Interviewer: What chemical problem does this site on MazF, an mRNA interferase from Actinomycetes, pose for an antibody Fv?

Designer: It mixes greasy side chains with charged ones, many on loops. A binder has to cover the former without stranding the latter away from water or a partner. All structures and binding effects here are model predictions, and experiments might show otherwise.

Interviewer: The target sequence is: MRGDIYELKSSPGAKGHEQRGPRFAVILQSDALLTSTVIAAPTSTSARAAGHRPEIRIGEERTRVLVEQVQAIDPEKCFGPLAGRLNRSEMEEIDDALKRVLGLSAPW

The starting Fv is: VH: EVQLVESGAEVKKPGSSVKVSCKASGYTFGDYTIHWVRQAPGQGLEWMGGIITRLGTPYYAQKFQGRVTITADESTSTAYMELSSLRSEDTAVYYCARTYGYYGYHFKVWGQGTTVTVSS VL: QSALTQPASVSGSLGQSVTISCTGTSSDVGRLFGVSWYQQHPGKAPNLMIYEDTRASGVSNRFSGSKSGNTASLTISGLQAEDEADYYCSSRVSFYTFVFGGGTKLTVL

Folding the sequences together gives this model.
Amino acid sequence: MRGDIYELKSSPGAKGHEQRGPRFAVILQSDALLTSTVIAAPTSTSARAAGHRPEIRIGEERTRVLVEQVQAIDPEKCFGPLAGRLNRSEMEEIDDALKRVLGLSAPW
Amino acid sequence: EVQLVESGAEVKKPGSSVKVSCKASGYTFGDYTIHWVRQAPGQGLEWMGGIITRLGTPYYAQKFQGRVTITADESTSTAYMELSSLRSEDTAVYYCARTYGYYGYHFKVWGQGTTVTVSS
Amino acid sequence: QSALTQPASVSGSLGQSVTISCTGTSSDVGRLFGVSWYQQHPGKAPNLMIYEDTRASGVSNRFSGSKSGNTASLTISGLQAEDEADYYCSSRVSFYTFVFGGGTKLTVL
Repeated sequence: MRGDIYELKSSPGAKGHEQRGPRFAVILQSDALLTSTVIAAPTSTSARAAGHRPEIRIGEERTRVLVEQVQAIDPEKCFGPLAGRLNRSEMEEIDDALKRVLGLSAPW
Repeated sequence: EVQLVESGAEVKKPGSSVKVSCKASGYTFGDYTIHWVRQAPGQGLEWMGGIITRLGTPYYAQKFQGRVTITADESTSTAYMELSSLRSEDTAVYYCARTYGYYGYHFKVWGQGTTVTVSS
Repeated sequence: QSALTQPASVSGSLGQSVTISCTGTSSDVGRLFGVSWYQQHPGKAPNLMIYEDTRASGVSNRFSGSKSGNTASLTISGLQAEDEADYYCSSRVSFYTFVFGGGTKLTVL
């Protein structure tokens, strides 16, 4: 489950970039955690580059994972087909981005 | 010992419904997903749907959407599959199966199968 | 919904090796995430043999699984009479959904 990439269905009320072409979400949640929603981050091809937005490849398409938009997502309402899985290098970059976004790498 | 025990064989008329039970034992029922797989005589395996047992959240193959209802009762460790508007093509063996975990993708434990015959 | 494609039948002689293929419908992404292999003898429930490239508990090391691109393979070495059965692959299609291949009948000559 963690590292799986799903196509996103359109959500009610979604606007702007959330409705542009095929969209994806990357599962970030531990396989050991049972919840009705899953923790995931969306992707975007139009989002500005940032250190906390690692690039990944889905088929021939390059996209950015918006790690700062990590959220709980309802898989039944929001997830379409399985579209891919992160490789090890991509997962390591996303793990690093998560630590930065959540402030886990520094004394607080 | 981990086991799934299904209810007995059934003979049904077209247009009626059948409800098959799957009693689990030897493990914590709410920690695993239960799935239903059928097999018509001489045919392959066909996935019908499953349920997140602790949450009671079912999900169905598109082919069966609207005719199948999958439920679970954590207090009795029992899952149910009900198929309505039966046709002769629904004659099959119906298996319940347990995954390795909530989000597992392999069916480790299987029931013995329940034969449902639909005939006039 | 896309099916997994398996040959209808394969055969091999005692002591030889056979390979059963399972091909997904997409070459770029593949529907072969989380592929599993099941053995089914007549009148019995399916029995999990391989998930991804890991043997299920109690399964002989004569059974192995592999994947290359959009094709998963089950290889059975040192064929024995008891290996004569139907074999199914399965894969995850979406977060909640699964698909089985059409099945392969293995005949041991």

Numbering runs sequentially along each chain, and binder residues carry VH or VL. Would VL Y96->F be expected to raise or lower binding relative to the start?

Designer: Lower it, most likely. This CDR-L3 ring loses its hydroxyl, but neither version can be placed reliably on the target, so contacts offer no explanation. The start remains the incumbent, our best design so far.

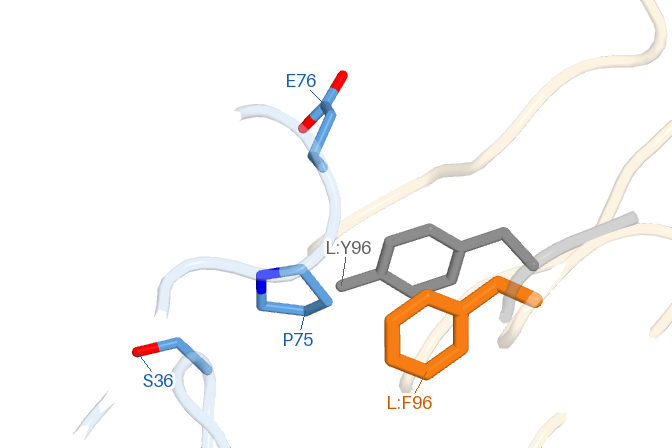
VL Y96->F is shown with the old side chain gray, the new one orange, and target S36, P75 and E76 blue. In every panel, a dashed line is a polar contact in that particular model; only those that persist from model to model count as bonds in the text.

Interviewer: How does VH R54->Y alter recognition of the target?

Designer: Predicted recognition worsens. CDR-H2 trades a flexible positive charge for an aromatic ring, but with both poses uncertain, I can't say why that hurts.

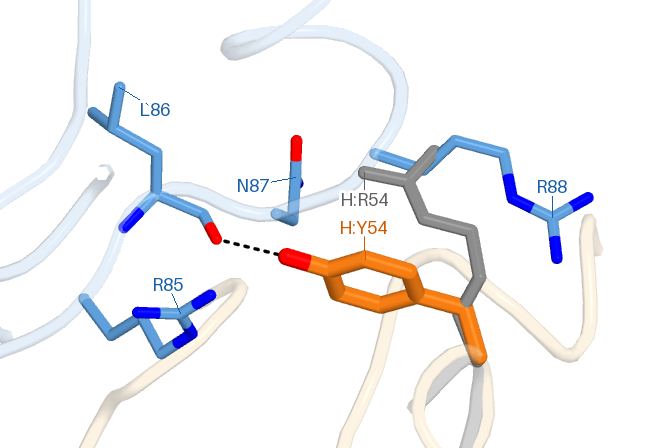
VH R54->Y appears near target R85, L86, N87 and R88, with the old binder laid onto the new pose.

Interviewer: Can you tell me how binding shifts, if at all, with VL F95->A?

Designer: It shifts downward in the prediction. Alanine removes a large hydrophobic surface from CDR-L3, which may be the cost, though there is still no dependable pose.

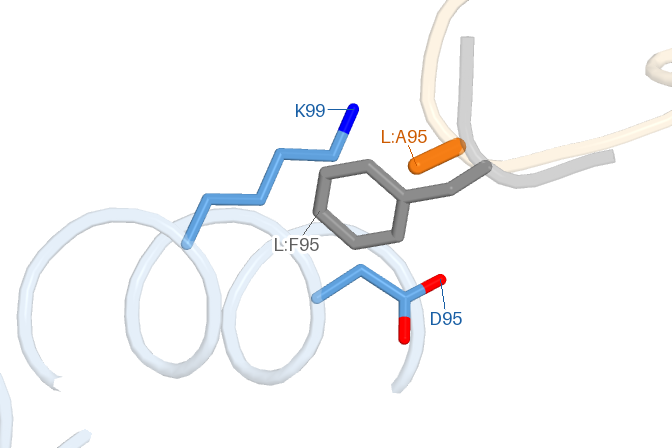
VL F95->A appears near target D95 and K99, with the old binder overlaid on the new pose.

Interviewer: How does VL R92->K stack up against the incumbent?

Designer: Ahead on predicted binding, so it becomes the incumbent. A credible pose emerges, with this CDR-L3 lysine grazing target Y6 and L82. It keeps the positive charge in a smaller end group that may fit more easily, though such light contact explains little.

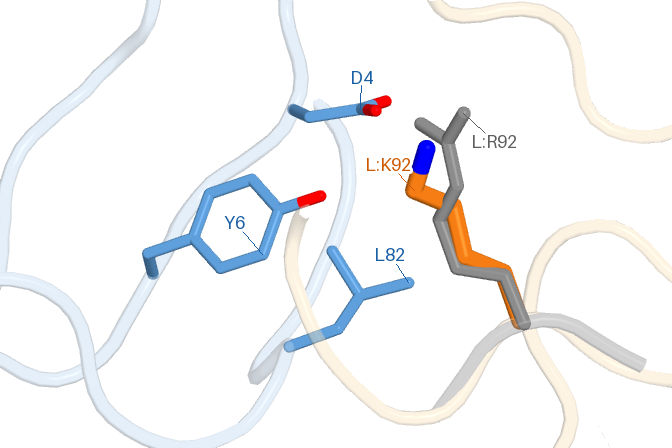
VL R92->K is shown with target D4, Y6 and L82.

Interviewer: Should VL V93->I raise or lower binding?

Designer: Probably neither. The CDR-L3 valine brushes target P81 and L82. With isoleucine, the backbone hydrogen-bonds to that of L82, while VH Y105 loses its hydrogen bond to target D4. Those changes may cancel, and valine stays.

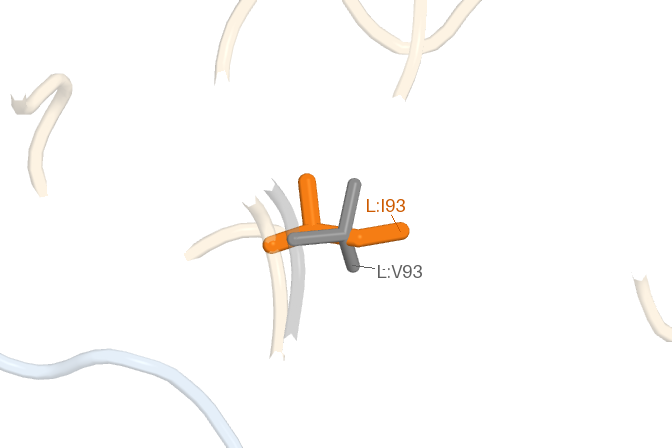
VL V93->I is shown with no target residue close enough to draw.

Interviewer: What does VH Y59->V do to recognition?

Designer: It is essentially unchanged in the model. The CDR-H2 tyrosine only skims target E76, and valine makes no consistent contact. The ring seems to contribute little, but the mutation isn't kept.

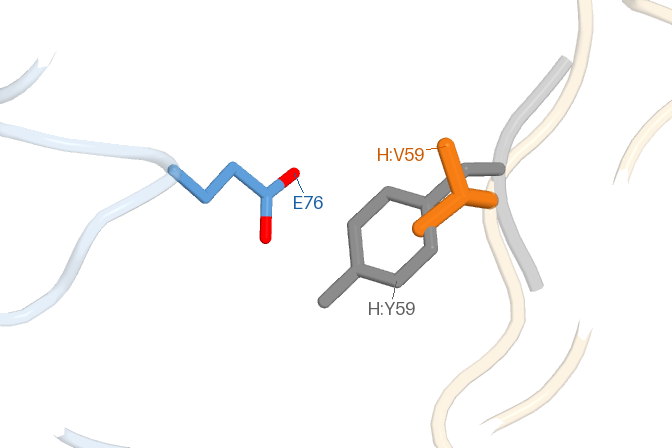
VH Y59->V is shown with target E76.

Interviewer: Does binding shift with VL F95->V?

Designer: It is predicted to fall sharply. In the incumbent, the phenylalanine nestles among target Y6, V38, P75 and F79, an aromatic and aliphatic patch well suited to a nonpolar ring. With valine, the Fv no longer has a reliable placement. A short branched side chain probably can't span that patch.

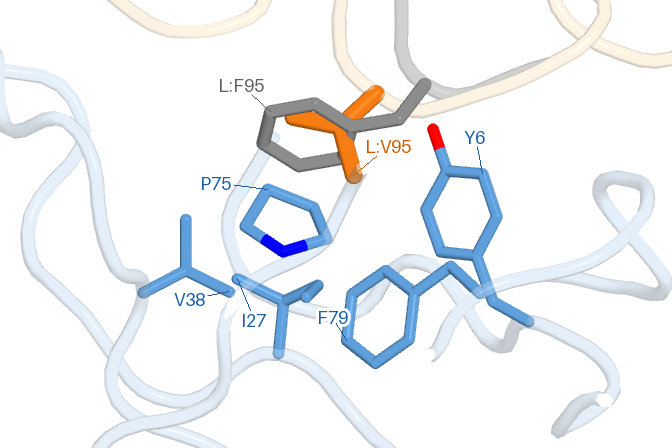
VL F95->V is shown with target Y6, I27, V38, P75 and F79.

Interviewer: Where does VH Y102->Q stand against the incumbent?

Designer: Ahead, by prediction, and it is carried forward. The CDR-H3 tyrosine lies against target A32, L33 and L34, whereas glutamine hydrogen-bonds to the backbone of target T35. VH Y103 also gains contact with target D31, while VH L55 leaves target S36. An amide may suit this loop because it can pair with exposed backbone.

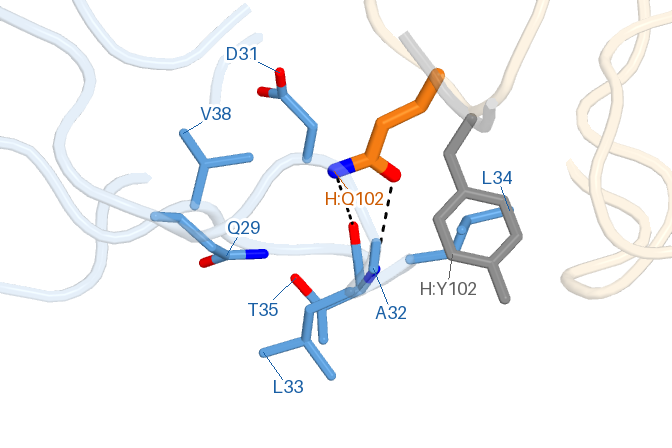
VH Y102->Q is shown with target D31, A32, L33, L34 and T35.

Interviewer: Would you expect VL E52->L to raise or lower binding?

Designer: Lower it, most likely. The CDR-L2 glutamate forms a salt bridge with target R85, while leucine rests against target M1 instead. VH Y105 also loses its hydrogen bond and packing with R85. I infer that the acid both offsets the arginine's charge and holds it in position, which leucine can't do.

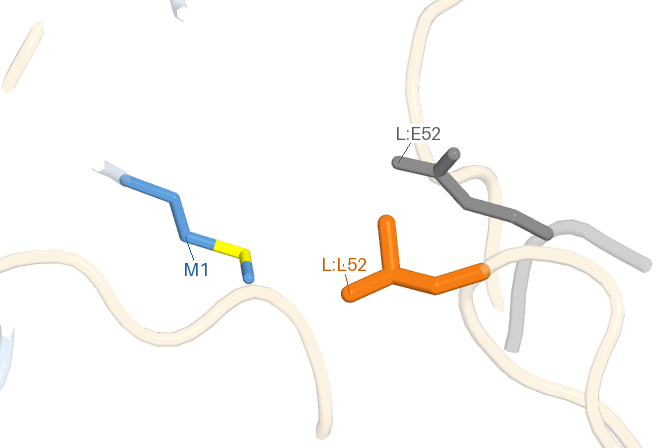
VL E52->L appears near target M1, with the old binder laid onto the new pose.

Interviewer: How does VH G30->Q affect recognition?

Designer: Computed recognition stays about the same. Either residue at this CDR-H1 position just grazes target L34. Elsewhere, VH R54 gains contact with L34 and VH Y103 hydrogen-bonds to target Q29, yet these additions bring no clear benefit, so glycine remains.

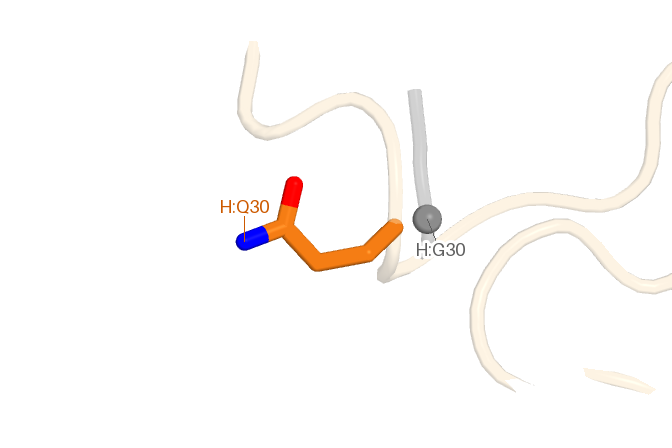
VH G30->Q is shown without target residues, as none is near enough.

Interviewer: Which way, if any, does binding move with VL F33->V?

Designer: Upward in the model, giving a new incumbent. The CDR-L1 phenylalanine covers target L82, A83 and G84, and valine retains L82 and G84. Meanwhile VH Y100 settles against target D31, and VH Y103 gains a hydrogen bond to target Q29. The smaller hydrophobe may let CDR-H3 seat better.

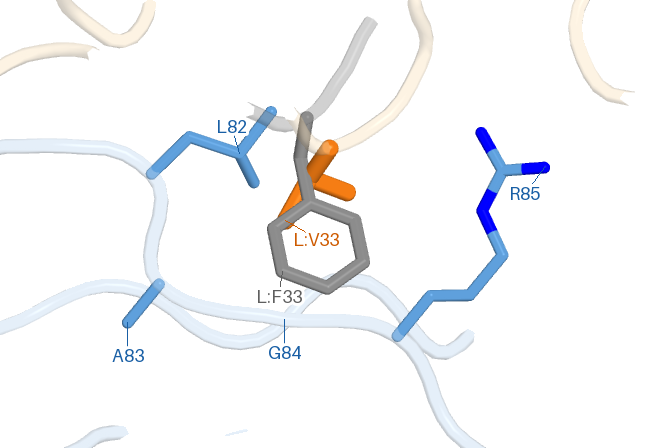
VL F33->V is shown with target L82, A83, G84 and R85.

Interviewer: How does VH G101->L compare with that incumbent?

Designer: Behind it on predicted binding. The CDR-H3 glycine lightly touches target D31 and L34. Leucine presses against D31, but VH Y100 loses that residue, VH L55 loses target L34, and VH Y103 loses target I27. VH Y105 does reach target M1, and VL V93 gains a backbone hydrogen bond with target L82. On balance, the added bulk seems to unsettle its neighbours.

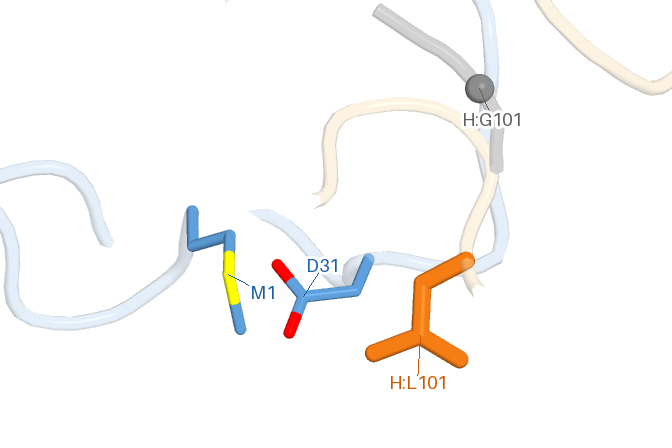
VH G101->L appears near target M1 and D31, with the old binder overlaid on the new pose.

Interviewer: Is VL F95->L likely to raise or lower binding?

Designer: Lower it, the prediction says. Leucine meets the same target Y6, P75 and F79 as phenylalanine. However, VH Y103 loses its hold on target I27, Q29 and D31, although VH Y105 picks up target M1. Given the alanine and valine steps too, this patch appears to prefer a broad, flat ring over smaller aliphatic groups.

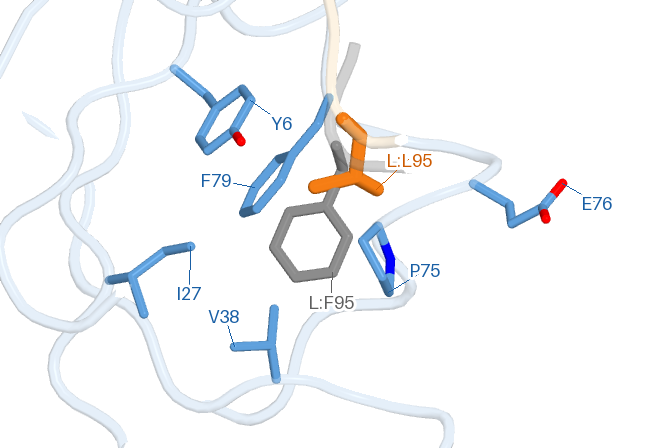
VL F95->L is shown with target Y6, V38, P75 and F79.

Interviewer: How does recognition change with VH G101->F?

Designer: It is expected to worsen. Where glycine skims target D31 and L34, phenylalanine leans on target M1. VH Y100 loses D31, VH Y103 loses M1, and VH Q102 loses its bond to the target T35 backbone. VH Y105 and VL V93 make the same gains as with leucine here. Both replacements suggest that the loop needs glycine's small size or backbone freedom.

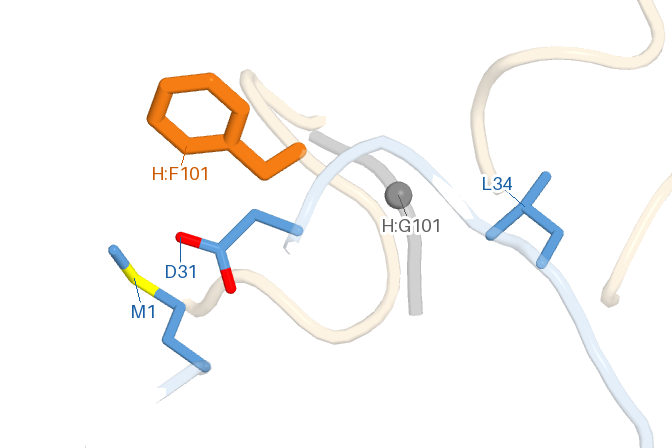
VH G101->F is shown with target M1, D31 and L34.

Interviewer: Can you say whether VL R31->F shifts binding?

Designer: No real shift is predicted, so arginine stays. In CDR-L1 it forms a salt bridge with target E7 and lies against target A83. Phenylalanine contacts target G59 instead, and VL V93 gains the backbone bond with target L82. Either those compensate, or this salt bridge is worth little, as is common for ones exposed to water.

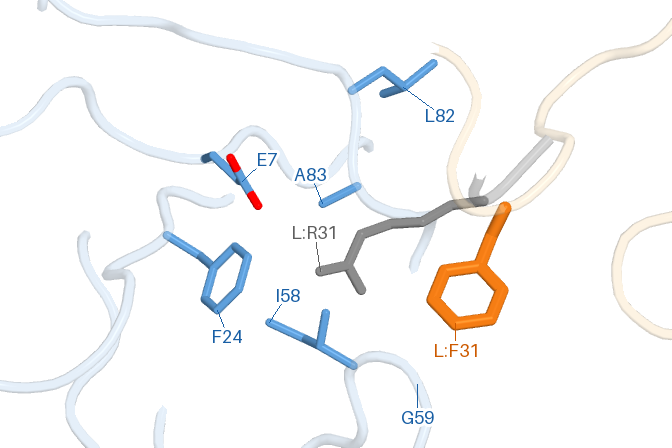
VL R31->F is shown with target E7, G59, L82 and A83.

Interviewer: How does VH Y105->L measure up to the incumbent?

Designer: Roughly level in the model, and it isn't adopted. The CDR-H3 tyrosine sits against target D4, L82 and R85, hydrogen-bonding to D4 and R85. Leucine keeps only L82. The contacts don't explain why that loss costs so little.

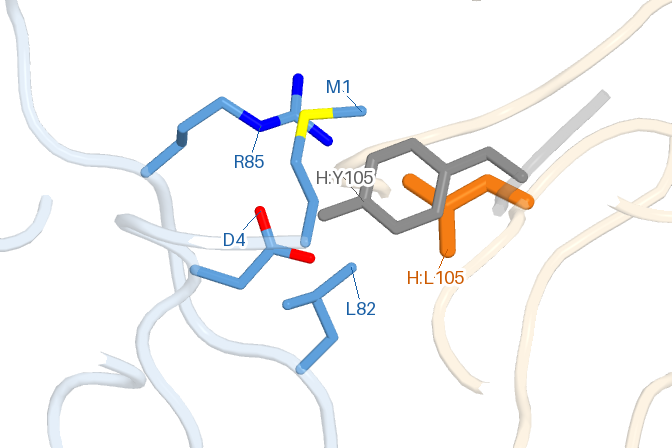
VH Y105->L is shown with target M1, D4, L82 and R85.

Interviewer: Would VL Y96->W be expected to strengthen or weaken binding?

Designer: Weaken it greatly, most likely. Both rings lie against target P75 and E76, but with tryptophan VH L55 loses target L34 and VH Y103 loses target I27, while VH Y105 gains target M1. The larger ring may nudge the Fv out of position. Phenylalanine also fares worse in the starting design, so tyrosine's hydroxyl may matter as well as its size.

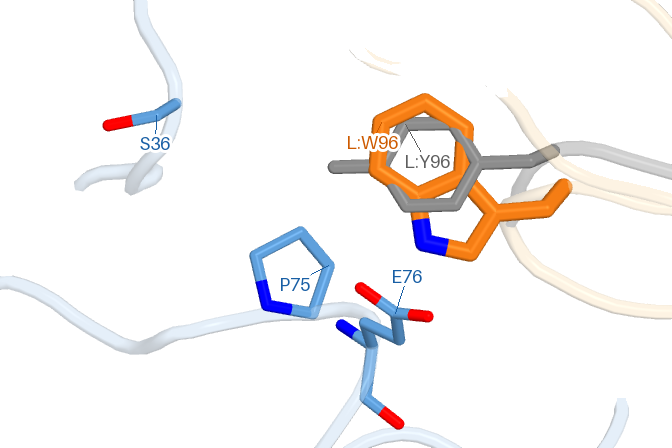
VL Y96->W is shown with target S36, P75 and E76.

Interviewer: How does VH Y103->Q alter recognition?

Designer: Predicted recognition improves, and the mutation is kept. The CDR-H3 tyrosine contacts target M1, I27, D31 and V38 and hydrogen-bonds to target Q29. Glutamine keeps only M1, adding a hydrogen bond to its backbone, while VL V93 gains the backbone bond with target L82. A slimmer polar side chain may allow a better overall fit despite touching less.

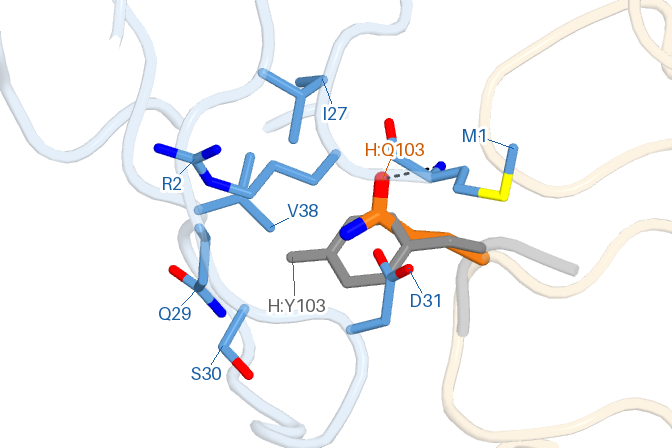
VH Y103->Q is shown with target M1, I27, Q29, D31 and V38.

Interviewer: Which design ranks highest overall?

Designer: The one combining VL R92->K, VH Y102->Q, VL F33->V and VH Y103->Q. It is predicted to bind far better than the start, with a confidently modelled interface.

Its sequence is: VH: EVQLVESGAEVKKPGSSVKVSCKASGYTFGDYTIHWVRQAPGQGLEWMGGIITRLGTPYYAQKFQGRVTITADESTSTAYMELSSLRSEDTAVYYCARTYGQQGYHFKVWGQGTTVTVSS VL: QSALTQPASVSGSLGQSVTISCTGTSSDVGRLVGVSWYQQHPGKAPNLMIYEDTRASGVSNRFSGSKSGNTASLTISGLQAEDEADYYCSSKVSFYTFVFGGGTKLTVL

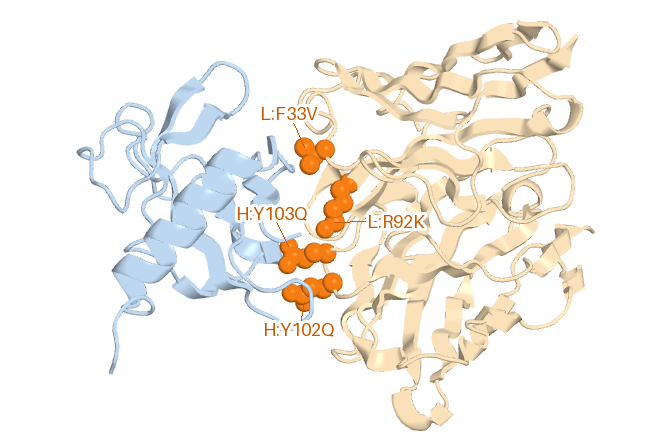
The final complex shows the target in pale blue and the binder in pale orange, with side chains that differ from the start as orange spheres.

Interviewer: So what does this target want from a binder?

Designer: The predictions favor specific aromatics in CDR-L3: VL F95 in the patch formed by target Y6, V38, P75 and F79, and VL Y96 against target P75 and E76. They favor an acid at VL 52, opposite target R85. Around target L82, they prefer lysine to arginine at VL 92 and valine to phenylalanine at VL 33.

In CDR-H3, they favor glycine at VH 101, then glutamines at VH 102 and 103 that hydrogen-bond to the target backbone at T35 and M1. VH L55 and VH Y100 help cover the target loop from D31 to T35, though no step tests them directly.

They disfavor smaller aliphatic residues at VL 95, phenylalanine or tryptophan at VL 96, a hydrophobe replacing VL E52, and bulk at VH 101. VH Y105 and VL R31 look well connected, yet each tolerates a hydrophobic replacement, so contacts alone are a poor guide to which side chains the predicted binding depends on.